# Fitting a helical minibinder to a tail assembly chaperone

A surface that mixes oily and charged side chains poses a double problem: a binder has to cover the nonpolar parts while leaving nearby charges with water or a suitable partner. The site on this target, a tail assembly chaperone from unclassified Candidatus Kentron, presented such a mixture, with aromatic rings and methionines lying among acidic residues and arginines.

Target sequence: MGFILSDKDKIVKRTVVVNVPVDGDATVRQEFTASFRVLPDDQLEELMDRGEEAFLKGILVGWEGIDDDDGNPVSPSPEAITRMSGIIYVRTAIYRAYWQMMAGDDPMQEAIVKNSPPPLKKWQEKRRDRKGKTK

The starting design, a 69-residue minibinder: SEEKEKLLRFLKFQLKIIRFMIRDGEKDYEKALEEGDEILEAFIEDELEELREMEAALEERIKEVREEQ

Structure prediction before any mutation:
Amino acid sequence: MGFILSDKDKIVKRTVVVNVPVDGDATVRQEFTASFRVLPDDQLEELMDRGEEAFLKGILVGWEGIDDDDGNPVSPSPEAITRMSGIIYVRTAIYRAYWQMMAGDDPMQEAIVKNSPPPLKKWQEKRRDRKGKTK
Amino acid sequence: SEEKEKLLRFLKFQLKIIRFMIRDGEKDYEKALEEGDEILEAFIEDELEELREMEAALEERIKEVREEQ
Repeated sequence: MGFILSDKDKIVKRTVVVNVPVDGDATVRQEFTASFRVLPDDQLEELMDRGEEAFLKGILVGWEGIDDDDGNPVSPSPEAITRMSGIIYVRTAIYRAYWQMMAGDDPMQEAIVKNSPPPLKKWQEKRRDRKGKTK
Repeated sequence: SEEKEKLLRFLKFQLKIIRFMIRDGEKDYEKALEEGDEILEAFIEDELEELREMEAALEERIKEVREEQ
């Protein structure tokens, strides 16, 4: 079957991995499922020009698996997106998941986003050397 | 070639996304500093370093593609 070009909004479900920072220079891995609207490049550029809140509202159709502090599910809503847009580690997680979706099966782009090549490892090792220099 | 130009357009758009994320993170870094949130400061600093490395890798990849025969 050949490729089908469609004018309809394409909705794709992706796991969003949230690395929540905690004490001790560590993160706690959390996850939820996002329903993303796949947008053409020109629409994404327009959203980026308007800022992070507009970008998230443009790409997020809904989600499952987000709870509030009391353990109650947070339903998809513009207000919830506005709240999430104010939290960098949530926003970064959503950006990365969307970027990975757009990169598709390209190993180079996926490696840059998910498991950065040696430059990222070198950066993290360099930072630890500065902090833990006791040798 | 059309494949080269398509690849360049894709890479340039990816670079635009990374730069958007950097600008976004820089704003939150300043806020974390103002609020004294040291845990968030460290998180954002690490994220920005990673993003800047990704930016440089994309810039280098674009240069390589442009110079290919």

Each candidate was made from the current lead, the best design up to that point, and compared with it. All structures and binding outcomes here were computed, not measured.

## 1. I18L+I44S

The I18L+I44S variant was predicted to bind the target better. Binder Ile18, in the first helix, had rested against target Trp99, and binder Ile44, in the second, against target Ile88. Their replacements only grazed those partners. Elsewhere, the backbone of binder Gln14 gained a hydrogen bond to target Trp99, while binder Ile39 left target Val22. The new bond may have helped, but neither mutation could be credited separately. Both were carried forward.

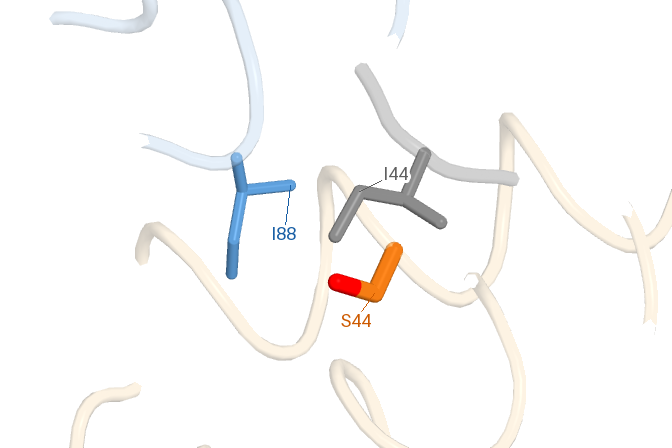
I44S beside target Ile88, with the old side chain in gray, the new one in orange and the target in blue. The close-ups each come from a single predicted structure, whose polar contacts are dashed; the discussion ignores those that don't recur across predictions.

## 2. D24S

Given D24S, the candidate was expected to surpass the current lead in binding. Binder Asp24, in the first helix, had formed a salt bridge with target Arg91 and a hydrogen bond with target Tyr95, but sat near the negative charge of target Glu52. Serine hydrogen-bonded to both Glu52 and Arg91 and stayed against Tyr95. A neutral hydroxyl can donate and accept hydrogen bonds, so it plausibly suited both neighbors while removing the repulsion. This candidate became the current lead.

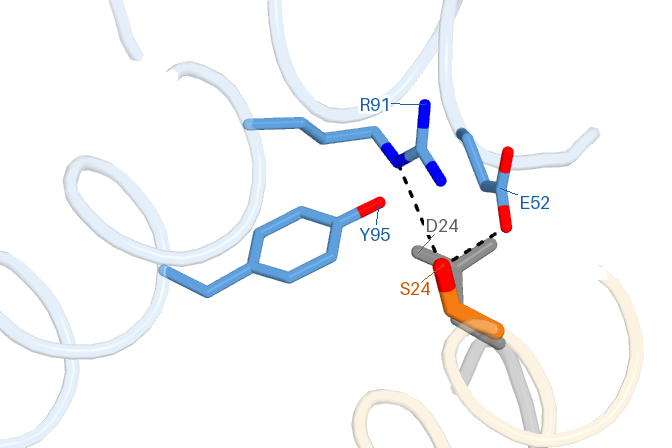
D24S among target Glu52, Arg91 and Tyr95.

## 3. R61K

For binding to the target, R61K was modelled as neutral. Neither arginine nor lysine at this second-helix position held a lasting contact with the target, and the positive charge was preserved. Binder Lys16 picked up a contact with target Met48 without evident benefit, and the lead stood.

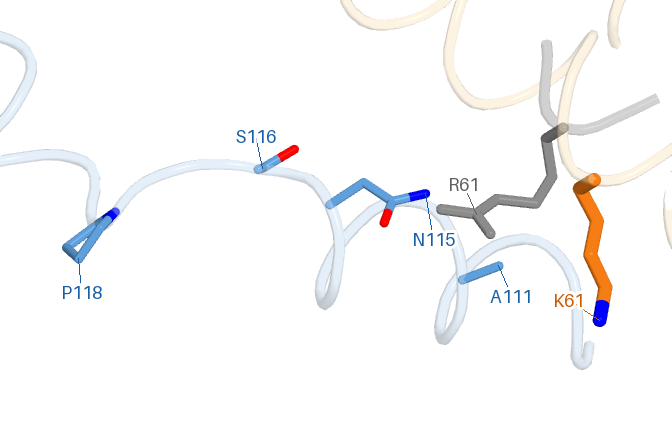
R61K with target Ala111, Asn115, Ser116 and Pro118.

## 4. I17L

With I17L, predicted affinity stayed about where it was. Binder Ile17 had nestled against target Met48 and Trp99; leucine kept Trp99 and exchanged Met48 for target Phe55. These isomers differ in where they branch, and the nonpolar patch apparently accommodated either shape. The lead kept isoleucine.

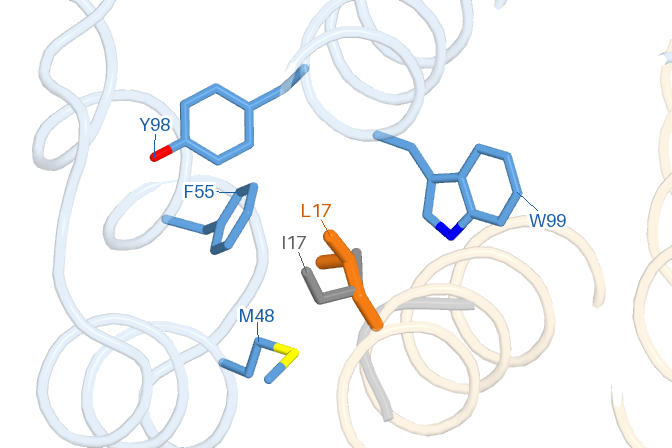
I17L among target Met48, Phe55, Tyr98 and Trp99.

## 5. K6R

The short version for K6R was no expected change in binding. Early in the binder's first helix, neither lysine nor arginine engaged the target consistently. An added contact between binder Phe10 and target Met108 made no apparent difference, and the mutation was dropped.

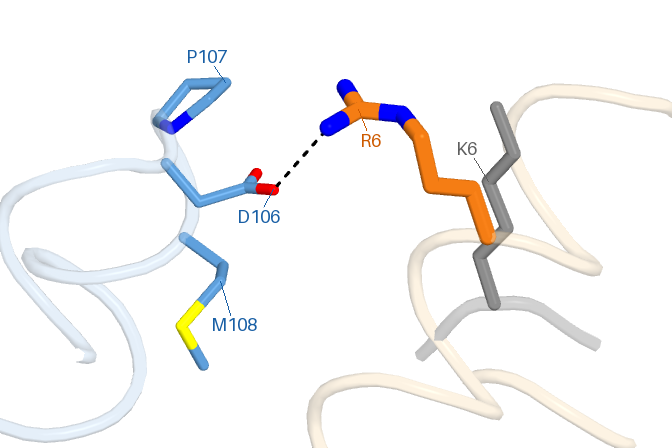
K6R with target Asp106, Pro107 and Met108.

## 6. K16L

The K16L variant was computed to bind about as well as the current lead. Binder Lys16 had formed a salt bridge with target Glu45. Leucine could not, but lay against target Glu45 and Met48, while binder Phe13 lost its own contact with Met48. Salt bridges exposed to water often contribute little net energy, which may explain the tolerance. Lysine stayed.

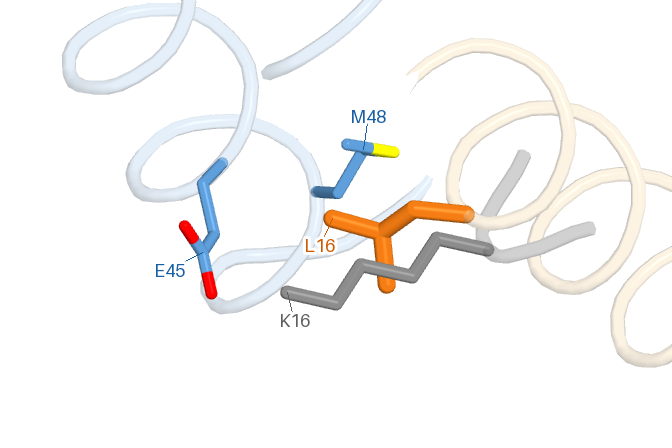
K16L beside target Glu45 and Met48.

## 7. F20K

Given F20K, the candidate was expected to fall far short of the current lead in binding. The ring of binder Phe20 had touched target Met48, Gly51, Glu52, Phe55 and Tyr95. Of these, lysine retained only Met48, although it formed a salt bridge with target Asp49. Binder Gln14 also lost its hydrogen bonds to target Trp99. The new charge pair apparently could not replace a broad aromatic face in a largely nonpolar hollow, and the mutation was rejected.

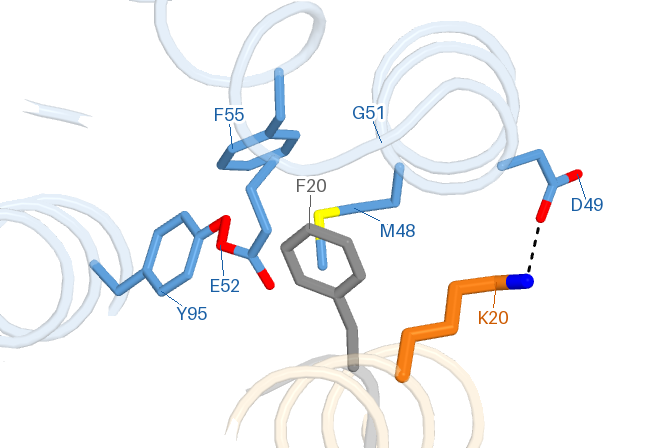
F20K among target Met48, Asp49, Gly51, Glu52, Phe55 and Tyr95.

## 8. S24E

For predicted binding, S24E was severely detrimental. Binder Ser24's hydrogen bonds to target Glu52 and Arg91 disappeared, as did its contact with target Tyr95. Glutamate returned a negative charge to the vicinity of Glu52, without the salt bridge that the original aspartate had made. Both acids thus fared worse than serine, consistent with charge repulsion. The lead kept Ser24.

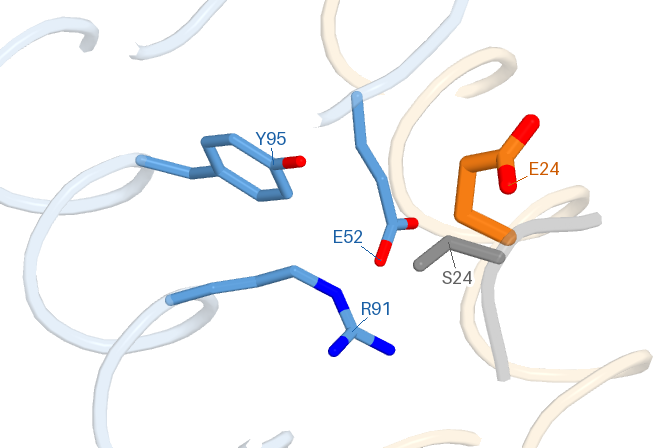
S24E with target Glu52, Arg91 and Tyr95.

## 9. K27G+E68L

With K27G+E68L, computed affinity decreased sharply. Binder Lys27 had only brushed target Glu52, and binder Glu68, in the terminal loop, had no regular partner on the target. The candidate could not be placed reliably, so contacts offered no explanation. Glycine's flexibility may have destabilized the first helix, but this pair alone could not separate the mutations. Neither was kept.

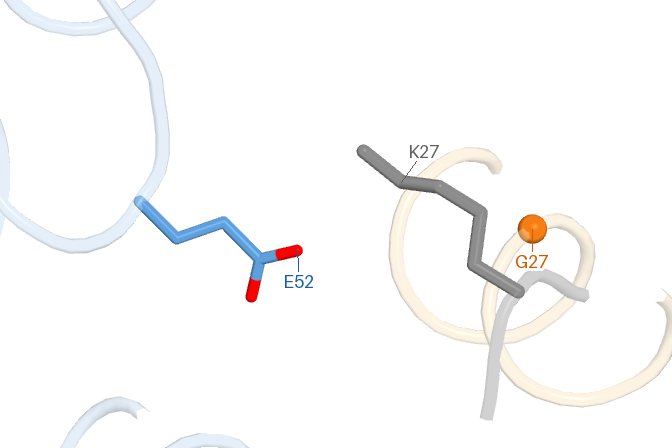
K27G shown with target Glu52.

## 10. R9K+E59Q

The forecast for R9K+E59Q was essentially unchanged binding. Binder Arg9 had made no persistent target contact, and lysine only just reached target Asp41. Position 59, in the binder's second helix, stayed disengaged whether acid or amide. Both positions appeared peripheral, and the lead remained.

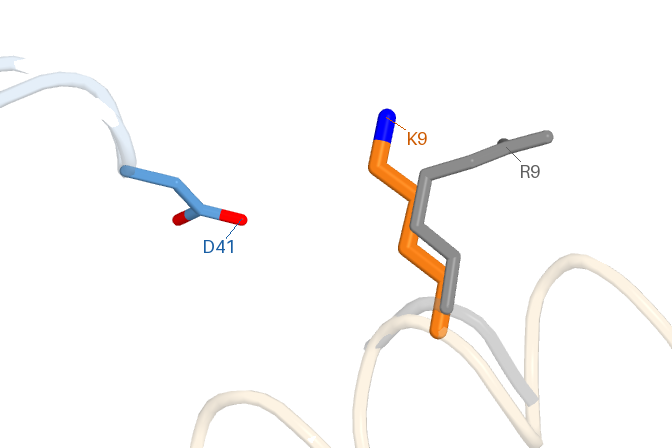
R9K near target Asp41.

## 11. R9K+E68L

The R9K+E68L variant was predicted to bind much like the current lead, and was not adopted. Binder Lys9 again skimmed target Asp41, while Leu68, like the glutamate before it, found no stable partner. Because E68L was tolerated here, K27G became the likelier cause of the loss in candidate 9, although it was never tested alone.

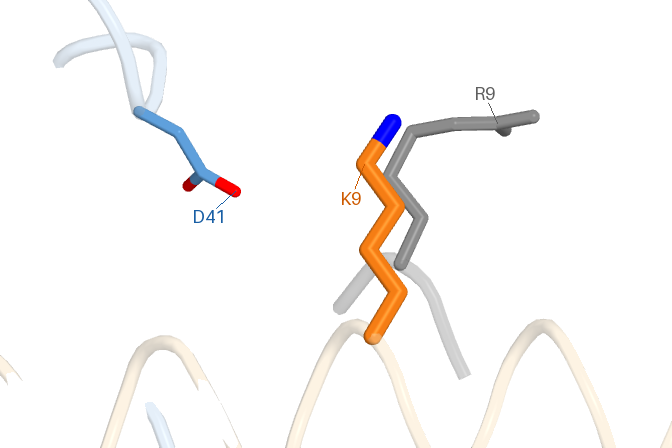
R9K alongside target Asp41.

## 12. D28Y

Given D28Y, binding was expected to fall well below that of the current lead. Binder Asp28 had touched target Ile88 and formed a salt bridge with target Arg91, despite lying near target Glu52. Tyrosine lay against target Gly86, Ile88 and Arg91 but forfeited the bridge. Binder Lys27 gained a salt bridge to target Glu52, while binder Gln14 lost its hydrogen bond to the backbone of target Trp99.

Unlike at position 24, removing an acid was very costly. The lost charge pair, the added bulk or both may have been responsible. Aspartate stayed.

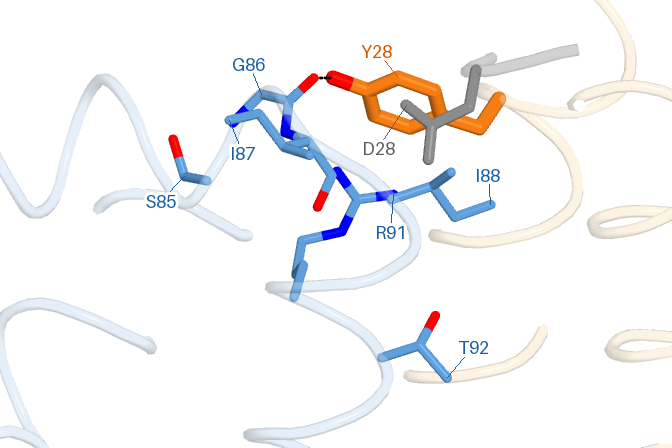
D28Y with target Gly86, Ile88, Arg91 and their neighbors.

## 13. R9K+F13A

For modelled binding, R9K+F13A was neutral. Binder Phe13 had covered target Asp41, Leu44 and Met48; alanine reached only Asp41, which binder Lys9 also touched lightly. Losing a whole ring without a clear penalty suggested that these contacts contributed little: a residue can sit in an interface without carrying it. The lead was unchanged.

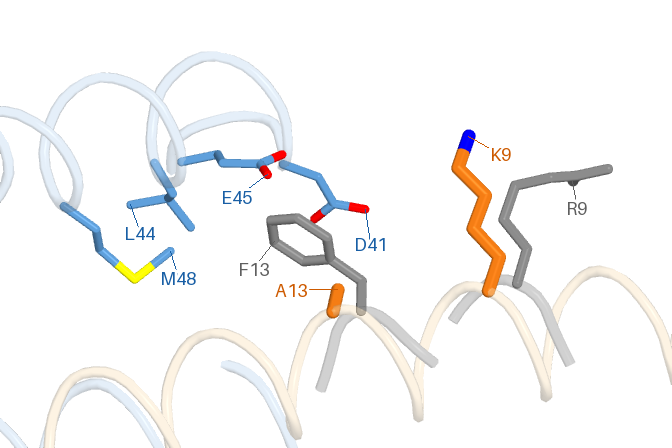
R9K+F13A with target Asp41, Leu44, Glu45 and Met48.

## 14. L51Y

With L51Y, expected affinity held roughly steady. Binder Leu51, in the second helix, had made glancing contact with target Arg96, and tyrosine merely brushed that residue and target Thr92. Binder Met21 lost its contact with Arg96. The larger ring seemingly found no snug surface, and it was not retained.

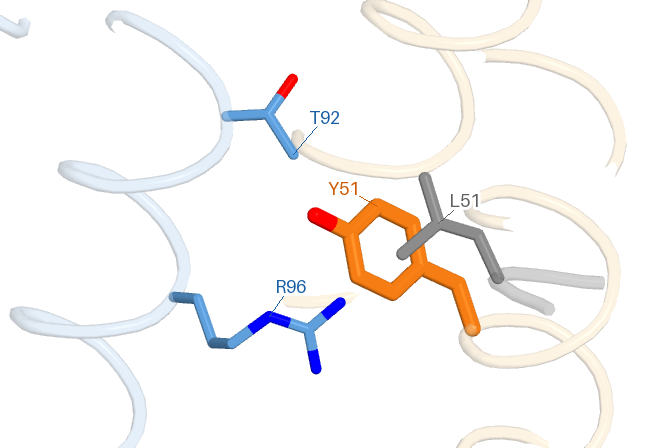
L51Y near target Thr92 and Arg96.

## 15. I39V

In short, I39V brought no predicted change in binding. Binder Ile39 had leaned on target Pro21 and Asp23, whereas valine, one carbon smaller, kept only Pro21. Binder Glu47 also lost contact with target Thr92. This part of the interface appeared to tolerate trimming, but the lead kept isoleucine.

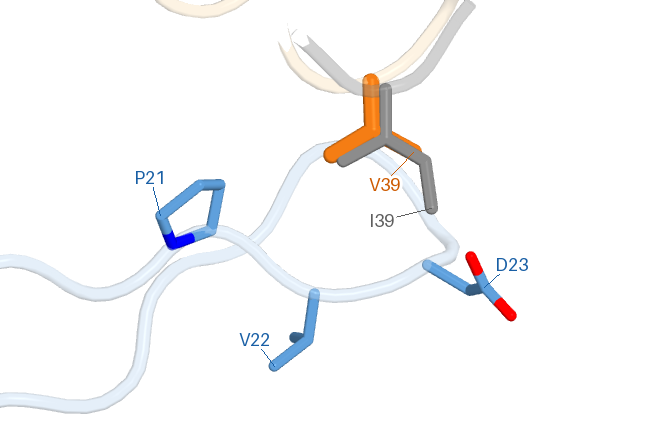
I39V beside target Pro21, Val22 and Asp23.

## 16. F13M

The F13M variant was modelled as binding no differently from the current lead. Methionine preserved binder Phe13's contacts with target Asp41 and Leu44, and reached target Glu45 instead of Met48. Together with the alanine result, this suggested that position 13 did not need an aromatic ring. The lead stood.

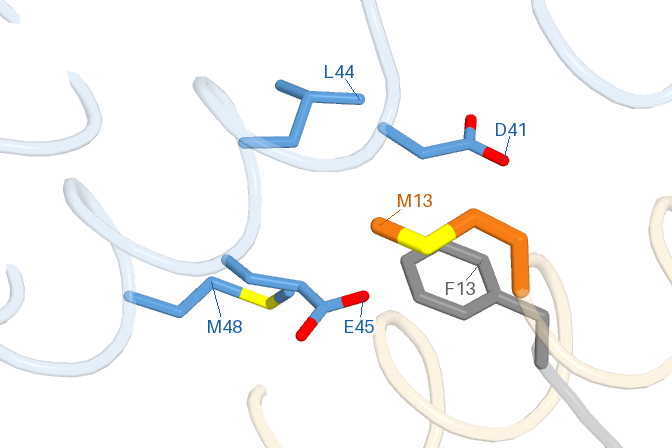
F13M among target Asp41, Leu44, Glu45 and Met48.

## 17. E53D+R61K

Given E53D+R61K, the candidate was expected to equal the current lead in binding. Binder Glu53 had lacked a lasting partner, aspartate only grazed target Lys122, and binder position 61 remained unengaged. Both mutations conserved charge away from the main contacts, which probably explained their small effect. Neither was carried forward.

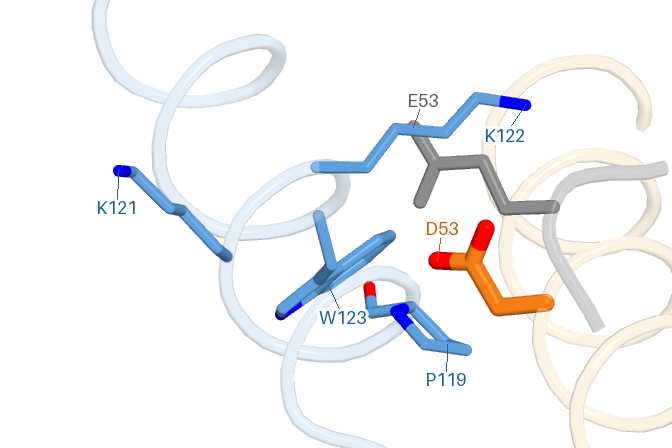
E53D with target Pro119, Lys121, Lys122 and Trp123.

## 18. L18F

For computed binding, L18F was detrimental. Binder Leu18 had scarcely reached target Trp99, whereas phenylalanine pressed against target Trp99 and Trp123, and the binder shifted. Binder Gln14 lost its packing and backbone-mediated hydrogen bonds with Trp99, gaining a different hydrogen bond to it, and binder Met54 met target Leu120. The ring may have won its contacts by displacing a better arrangement. Leucine stayed.

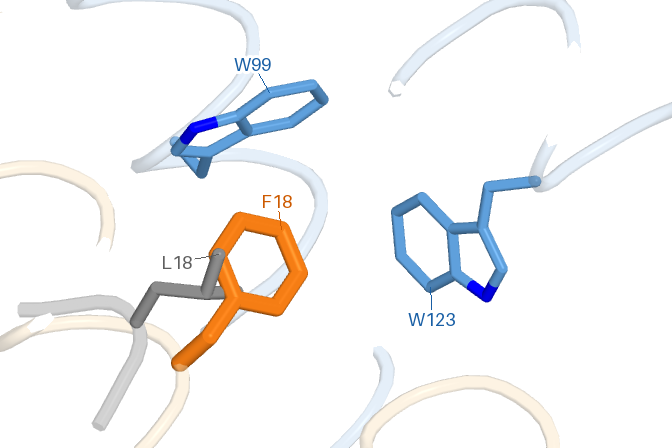
L18F beside target Trp99 and Trp123.

## 19. M21D

With M21D, predicted affinity dropped steeply. Binder Met21 had lain against target Tyr95, Arg96 and Trp99. No dependable bound arrangement emerged for the aspartate variant, so its contacts were unknown. Putting a short, charged side chain among aromatic rings probably sacrificed packing and carried a cost for shedding water, even with an arginine nearby. The mutation was rejected.

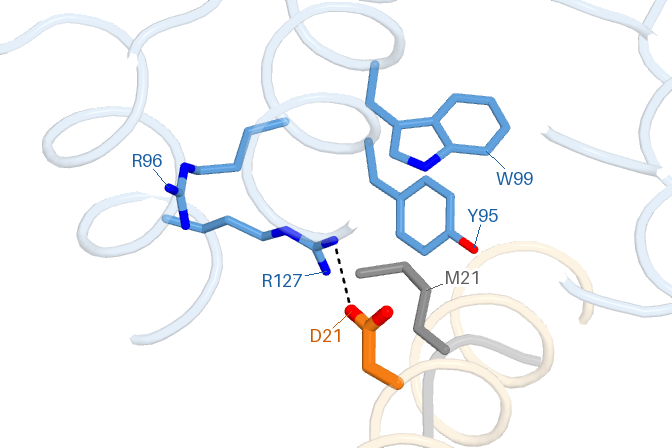
M21D with target Tyr95, Arg96, Trp99 and Arg127.

## The resulting design

The best design overall was candidate 2, which carried I18L+D24S+I44S. It was predicted to bind far better than the starting design, and its interface was modelled with confidence.

Its sequence: SEEKEKLLRFLKFQLKILRFMIRSGEKDYEKALEEGDEILEAFSEDELEELREMEAALEERIKEVREEQ

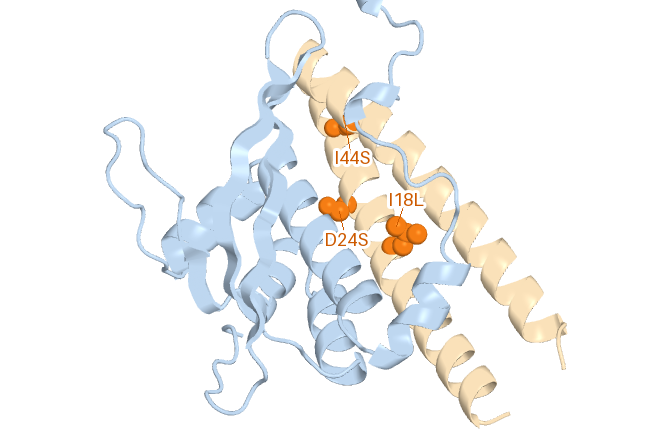
The whole final complex, with the target in pale blue, the binder in pale orange and the side chains changed by I18L+D24S+I44S as orange spheres.

## What this target wants from a binder

The predictions favored a nonpolar center on the binder's first helix: an aromatic ring at position 20 against target Met48, Phe55 and Tyr95, methionine at 21 against target Tyr95 and Trp99, and isoleucine or leucine at 17. Hydrogen bonding from binder Gln14 to target Trp99 was disturbed in several poorer candidates, though that glutamine was never mutated.

Beside this center, they favored a small, neutral hydroxyl at binder position 24, linking target Glu52 and Arg91, and aspartate at 28 to pair with that arginine. On the second helix, binder Leu40 and Phe43 covered target Ile88, binder Glu47 and Glu50 paired with target Arg96, and binder Asp46 paired with target Arg130, but the importance of these residues went untested. Binder positions 6, 9, 13, 16, 39, 51, 53, 59, 61 and 68 tolerated the substitutions tried without a predicted gain.

The predictions argued against lysine at binder position 20, acids at 21 or 24, bulky rings at 18 or 28 and, less certainly, glycine at 27. Overall, they favored keeping the center oily and matching each polar side chain to all of its charged neighbors.